# Minibinder variants against chloroplast ribosomal protein L23

A phenylalanine on a β-strand marks the middle of this site, with nonpolar helix residues alongside it. The target is the eukaryotic 50S ribosomal protein L23, chloroplastic, and the binder is an 85-residue minibinder whose fourth strand pairs with that strand. All structures and effects on binding here are computed predictions, not measurements.

Target sequence: MKKIEDSNTLVFIVDLRAGKKKIKDAVKKMYDIQTKKVNTLIRPDGTKKAYVRLTPDYDALDVANKIGII

Starting binder: GEKIYQTRAKDKNGNLYNVTVIYDPEEGTATAIGMSLEHPKTITVVMLDDVSEDKELKVPVYIEKDGVISKRELTFRLKDGKLLQ

Predicted complex (target, then binder):
Amino acid sequence: MKKIEDSNTLVFIVDLRAGKKKIKDAVKKMYDIQTKKVNTLIRPDGTKKAYVRLTPDYDALDVANKIGII
Amino acid sequence: GEKIYQTRAKDKNGNLYNVTVIYDPEEGTATAIGMSLEHPKTITVVMLDDVSEDKELKVPVYIEKDGVISKRELTFRLKDGKLLQ
Repeated sequence: MKKIEDSNTLVFIVDLRAGKKKIKDAVKKMYDIQTKKVNTLIRPDGTKKAYVRLTPDYDALDVANKIGII
Repeated sequence: GEKIYQTRAKDKNGNLYNVTVIYDPEEGTATAIGMSLEHPKTITVVMLDDVSEDKELKVPVYIEKDGVISKRELTFRLKDGKLLQ
């Protein structure tokens, strides 16, 4: 499996009402992960995309696997 | 306070998802986090209104493939401390 670039980043599709802080709080609350930076953009189709860069303590692949486990 | 529900779900085509719902019963709102197990690098976070127990809850899950975002929808019901399909 190929990492999403070498920037340790997860990609989210988020509600237009969800700001960077809400996104950080939600992922921390749900998965107990720390984020270094959140960048957002709104696509022409009206969806909001968030790029969530994790702190070095976390690996994006490991976190994605953790999210997949219930 | 808030209640957290998690489940593995399946759509009509047999695709698998992990879904987490953070339910605020005082406000009647929820935050839902959905992930396709086939496309796990794209995670959906949505804010839902008009949420209550035993009421139908529709959770969108977005996936991105080849630069195209498509929407899938899962239907649940919050009941007895469980997120049921």

Each variant is built on the parent, meaning the best design so far, and compared with it.

## T42I

T42I vs. the parent: predicted to be equivalent. Binder Thr42 sits in a loop and rests against target Ile13. Isoleucine keeps that contact and finds no new partner, so the starting design remains the parent.

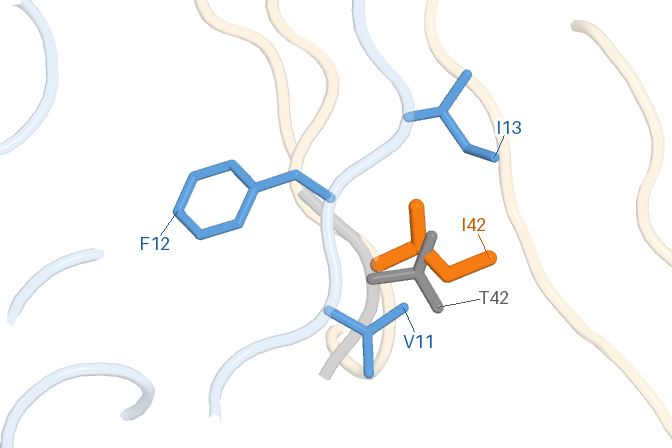
T42I beside target Val11, Phe12 and Ile13, with the old side chain gray, the new one orange and target residues blue. Throughout, dashed lines are the polar contacts of just the one model drawn; the text follows the consensus of the predictions, so the two can differ.

## N18S/I22V

If you make N18S/I22V, predicted binding stays put. Both replacements shorten side chains on binder strand 2. Ser18 keeps a hydrogen bond to the backbone of target Ile67, but loses the one to Gly68 and the contact with Ile70. Binder Val22 still meets target Met30 but no longer Lys29. Neither is kept.

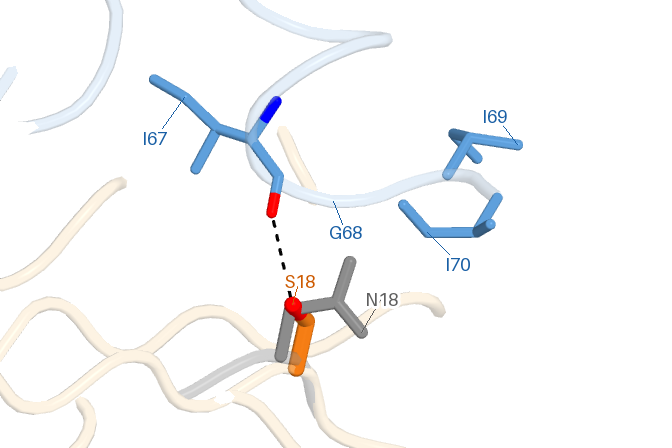
N18S beside target Ile67, Gly68, Ile69 and Ile70.

## N18L

The short version for N18L: likely no change. Binder Asn18 hydrogen-bonds to the backbone of target Ile67 and Gly68, whereas leucine lies against target Ile67 and Ile70. Nonpolar contact may make up for the lost bonds, and the parent stands.

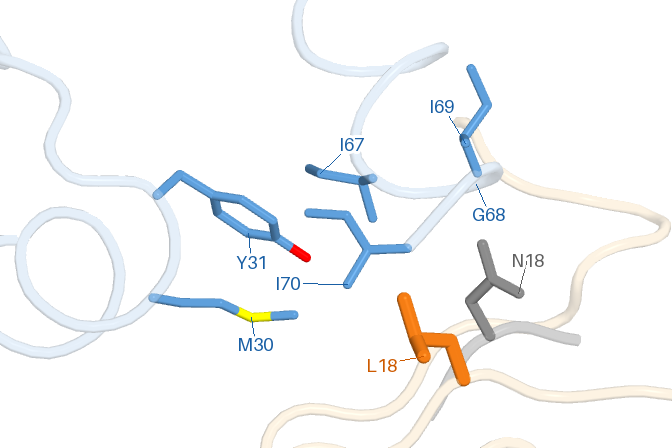
N18L with target Met30, Tyr31 and Ile67 through Ile70.

## M35F

M35F vs. the parent: equivalent in the prediction. Binder Met35, on strand 3, touches target Ile67 and Gly68. The phenylalanine variant cannot be placed reliably on the target, so contacts offer no explanation. Methionine stays.

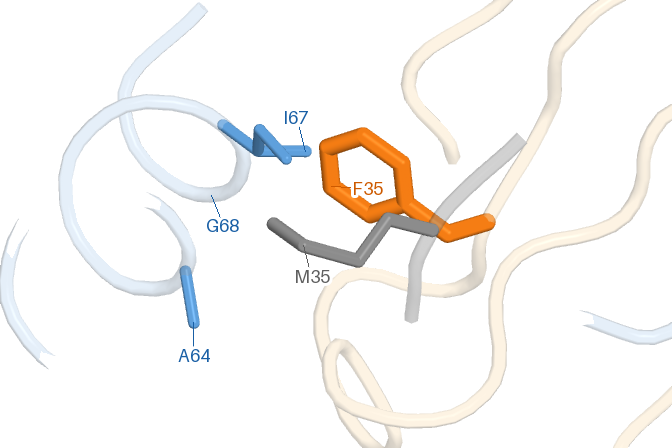
M35F near target Ala64, Ile67 and Gly68.

## T42S

With T42S in this binder, modelled binding holds level. Serine lacks threonine's methyl group and only grazes target Ile13. Since serine, threonine and isoleucine all rank alike, this loop side chain probably contributes little. The parent is unchanged.

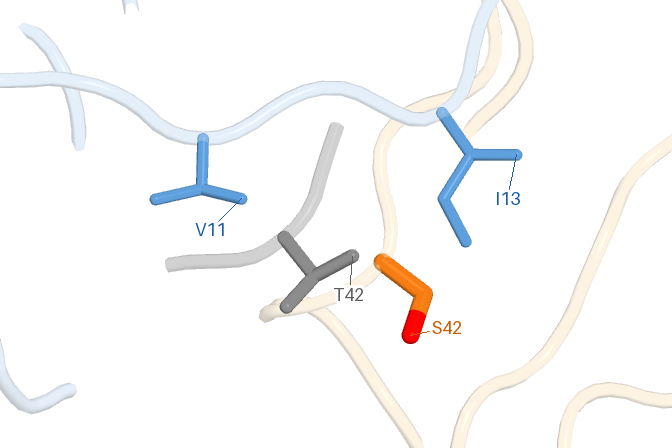
T42S next to target Val11 and Ile13.

## I43H/V45L

The short version for I43H/V45L: much better predicted binding. Both positions lie on binder strand 4, which pairs with the target backbone. His43 stays against target Phe12 and reaches Ile67, keeping the backbone bond to Ile13 but not the one to Val11.

Binder Leu45 retains its backbone bonds to target Ile13 and Asp15 and its contact with Val14, while trading Phe12 for Ile23 on the helix. One extra carbon plausibly fills the space between strand and helix better, although this pair alone cannot assign credit. The variant becomes the parent.

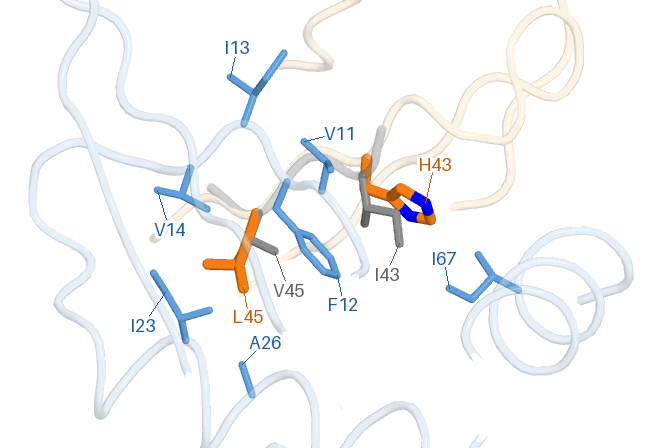
I43H/V45L among target Phe12, Ile13, Val14, Ile23 and Ile67.

## Q6F/M47W

Q6F/M47W vs. the parent: predicted to be far weaker. In the parent, Gln6 on strand 1 touches target Ile70. Binder Met47, on strand 4, makes backbone hydrogen bonds with target Asp15 and Arg17 and also contacts Ala18 and Lys22. With the two aromatic replacements, no dependable arrangement of the complex emerges, so the cause is unclear. Both are dropped.

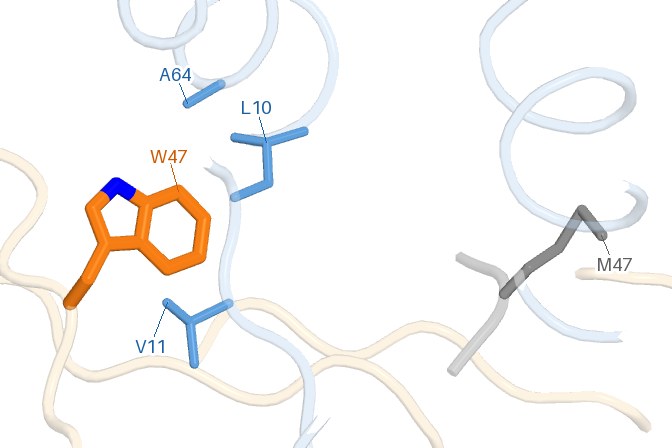
M47W with the old binder laid onto the new pose, near target Leu10, Val11 and Ala64.

## T20R

If you make T20R, predicted binding goes up sharply. Binder Thr20, on strand 2, touches only target Met30. Arginine keeps that contact, hydrogen-bonds to the same residue's backbone and extends to target Tyr31. Nearby, binder His43 gains a hydrogen bond to target Tyr31, and binder Ile33 meets target Val27. The longer side chain seems to cover helix surface that threonine cannot reach. T20R joins the parent.

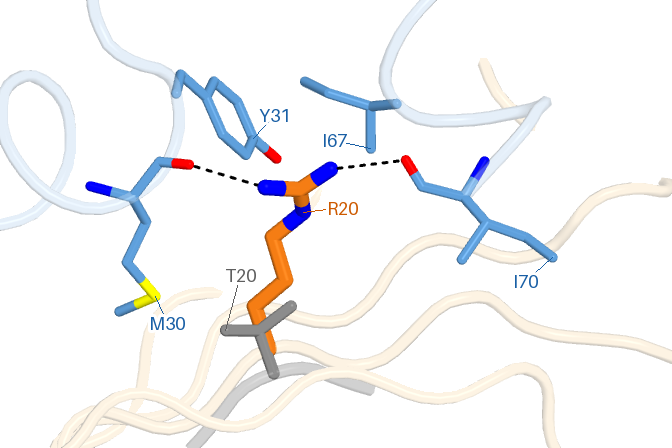
T20R with target Met30, Tyr31, Ile67 and Ile70.

## I33M/I69D

The short version for I33M/I69D: much worse binding is expected. On binder strand 3, Met33 exchanges target Val27 for Ala26, and binder His43 loses its hold on target Tyr31. On strand 6, binder Asp69 forms a salt bridge with target Arg43 but also sits close to target Asp45. Charge repulsion, disturbed packing or both could be responsible. Neither replacement is kept.

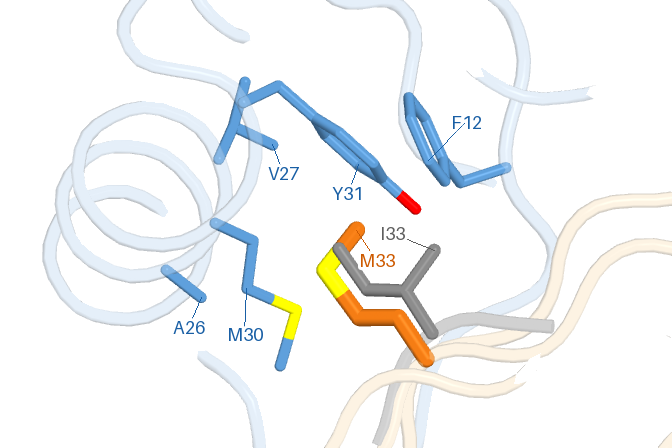
I33M among target Phe12, Ala26, Val27, Met30 and Tyr31.

## I33Y/L45W

I33Y/L45W vs. the parent: computed to be far weaker. Binder Ile33 fits among target Phe12, Val27, Met30 and Tyr31, of which tyrosine retains only Met30. Binder Trp45 preserves the strand pairing but leaves target Ile23 for Asp15, Ala18, Lys22 and Ala26. The rings may be too bulky for this part of the interface, and the parent stands.

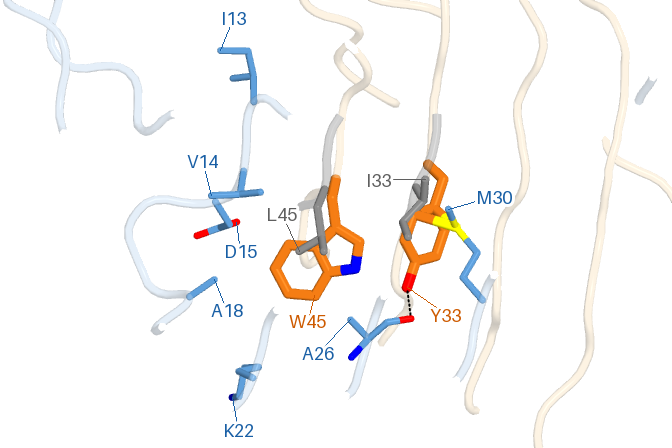
I33Y/L45W with target Val14, Ala18, Lys22, Ala26 and Met30.

## H43I

If you restore the starting residue with H43I, predicted binding stays put. Isoleucine keeps the backbone bonds to target Val11 and Ile13 and the contact with Phe12, while giving up the hydrogen bond and packing with target Tyr31. This suggests that V45L supplies most of the gain from I43H/V45L, though the parent now also carries Arg20. His43 is retained.

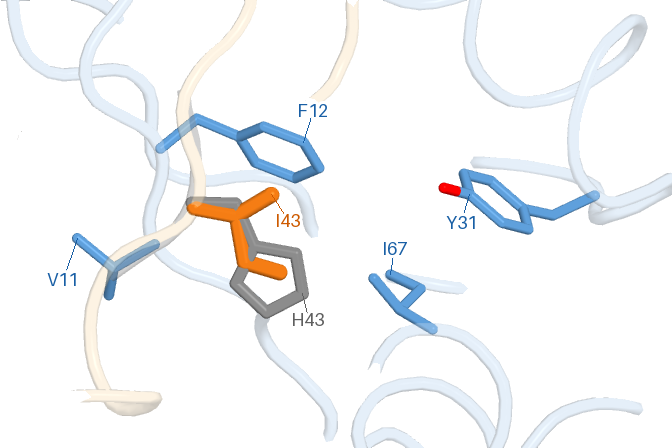
H43I beside target Val11, Phe12, Tyr31 and Ile67.

## M47W

The short version for M47W: likely no change. Tryptophan loses the backbone hydrogen bonds with target Asp15 and Arg17 but reaches Ile23 and Ala26 on the target helix, perhaps an even trade. That casts suspicion on Q6F in Q6F/M47W, although the parents differ. The binder keeps Met47.

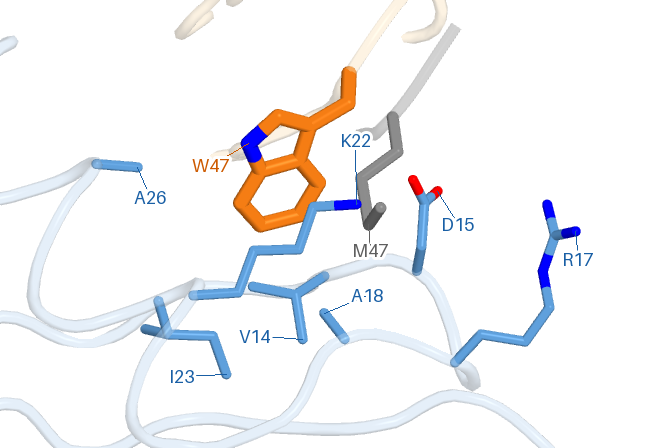
M47W with target Asp15, Arg17, Ala18, Lys22, Ile23 and Ala26.

## L45W

L45W vs. the parent: far weaker in the prediction. The backbone bonds survive, but the ring again misses target Ile23, spreading over Asp15, Ala18, Ala26 and Met30. Binder Arg20 loses target Tyr31, binder Ile33 loses target Phe12, and binder Thr31 loses its hydrogen bond to target Lys22. Leucine stays: it appears to fit a space that valine underfills and tryptophan crowds.

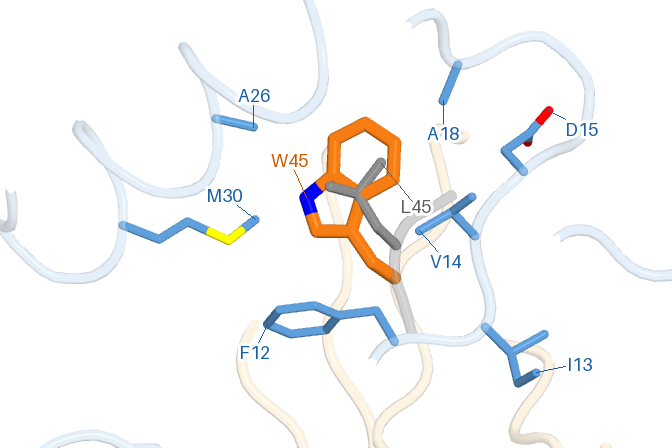
L45W among target Phe12, Val14, Ala18, Ala26 and Met30.

## R20F/T31E

If you make R20F/T31E, predicted binding goes up. Binder Phe20 gives up arginine's hydrogen bond but keeps target Met30 and Tyr31 and adds Ile67 and Ile70, spanning a nonpolar patch that should suit an aromatic ring. On strand 3, binder Glu31 turns a hydrogen bond with target Lys22 into a salt bridge, while losing contact with Met30. Either replacement could account for the gain, and both pass into the parent.

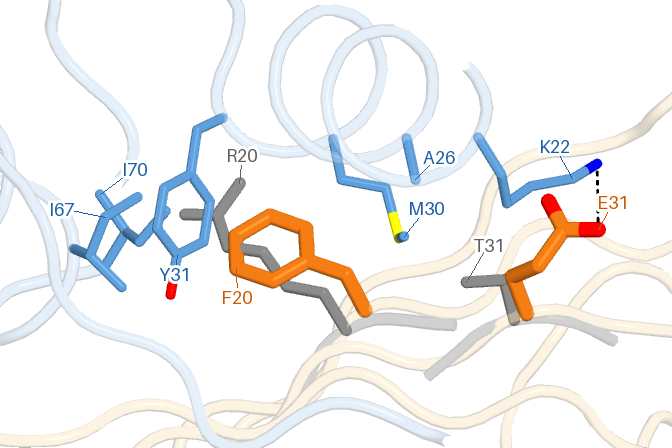
R20F/T31E with target Lys22, Met30, Tyr31, Ile67 and Ile70.

## A32E/I33V

The short version for A32E/I33V: much worse modelled binding. Binder Ala32 only brushes target Met30, and glutamate there finds no consistent partner. Binder Val33 keeps target Met30 but loses Phe12, Val27 and Tyr31. A gap in the nonpolar core is a plausible cause, though the added charge cannot be excluded. The parent stands.

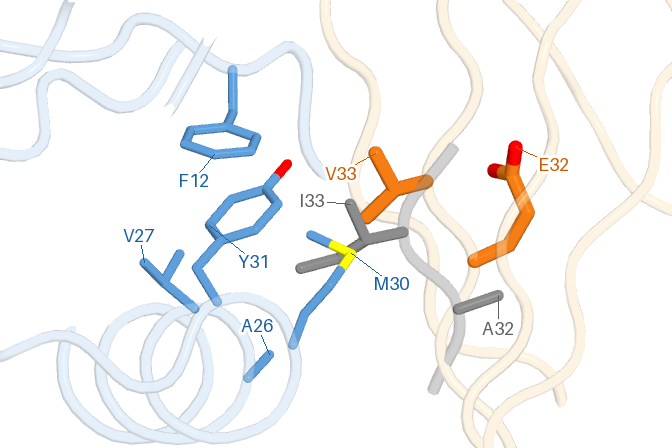
A32E/I33V near target Phe12, Val27, Met30 and Tyr31.

## I4V/T44I

I4V/T44I vs. the parent: predicted to be far weaker. On strand 1, binder position 4 goes from grazing target Lys29 to resting on Met30. On strand 4, position 44 has only marginal contact with target Phe12 and Ile13 either way. Binder Phe20 loses target Ile70, but these small shifts do not explain so large a drop. Neither replacement is kept.

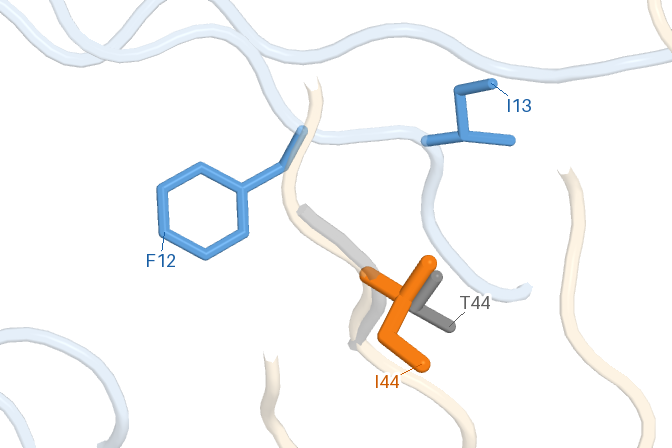
T44I beside target Phe12 and Ile13.

## T42V/H43F

If you make T42V/H43F, computed binding falls steeply. Binder position 42 shifts from target Ile13 to Val11. Binder Phe43 loses the hydrogen bond to target Tyr31 and adds contacts with Leu10, Ala64 and Ile67, while binder Phe20 loses target Ile67 and Ile70. Since H43I removes that bond at no apparent cost, competition between the two binder rings is a likelier reason, though T42V may contribute. Both are dropped.

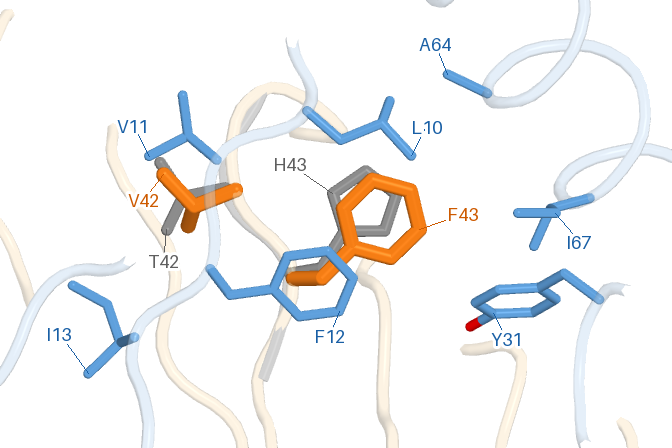
T42V/H43F with target Leu10, Val11, Phe12, Tyr31, Ala64 and Ile67.

## L48K/I69K

The short version for L48K/I69K: much worse binding is predicted. Binder Leu48 lightly touches target Arg17, and binder Ile69 lies against target Ile13 and Arg43. Lysines near these arginines could be repelled, but the modelled complex is too uncertain to show this. The parent is unchanged.

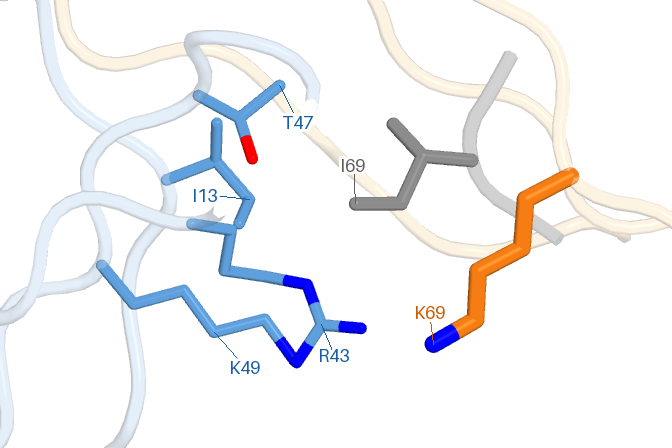
I69K near target Ile13, Arg43, Thr47 and Lys49.

## T20F/T31E/I43H/V45L

The best design overall carries T20F/T31E/I43H/V45L relative to the start. It is predicted to bind far better than the starting binder, and its interface is modelled with confidence.

Final sequence: GEKIYQTRAKDKNGNLYNVFVIYDPEEGTAEAIGMSLEHPKTHTLVMLDDVSEDKELKVPVYIEKDGVISKRELTFRLKDGKLLQ

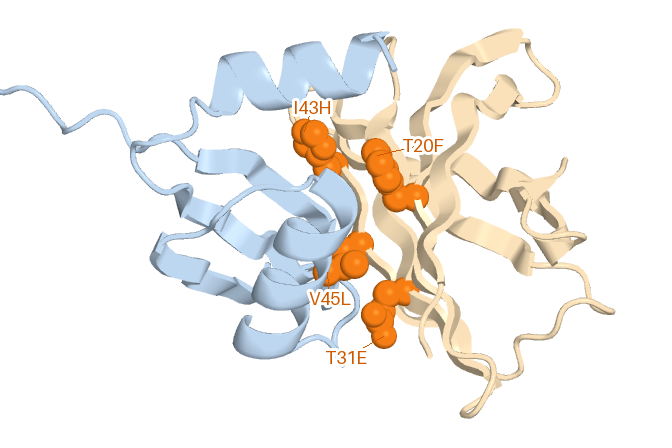
The whole final complex, with the target pale blue, the binder pale orange and side chains that differ from the start as orange spheres.

The predictions favor a binder that pairs its backbone with target Val11, Ile13 and Asp15 through binder positions 43 and 45, then fills the neighboring nonpolar surface with side chains of matching size. Leucine is the preferred residue tried at binder position 45. Histidine or isoleucine serves at 43, and methionine or tryptophan at 47. Isoleucine looks safest at 33, although every alternative there comes with a second replacement.

Binder position 20 benefits from a side chain long enough to cover target Met30 and Tyr31. The best combination has phenylalanine there, together with glutamate at binder position 31 facing target Lys22. Around the rim, binder Glu2, Asp49 and Glu64 form salt bridges with target Lys29, Arg17 and Lys49, respectively, though no variant tests them. Binder positions 18 and 42 appear tolerant.

The clearest thing to avoid in the binder is tryptophan at 45. On the weaker evidence of paired replacements, the predictions also disfavor phenylalanine at 6, phenylalanine at 43 alongside Phe20, the I4V/T44I combination, and a charge of either sign at 69.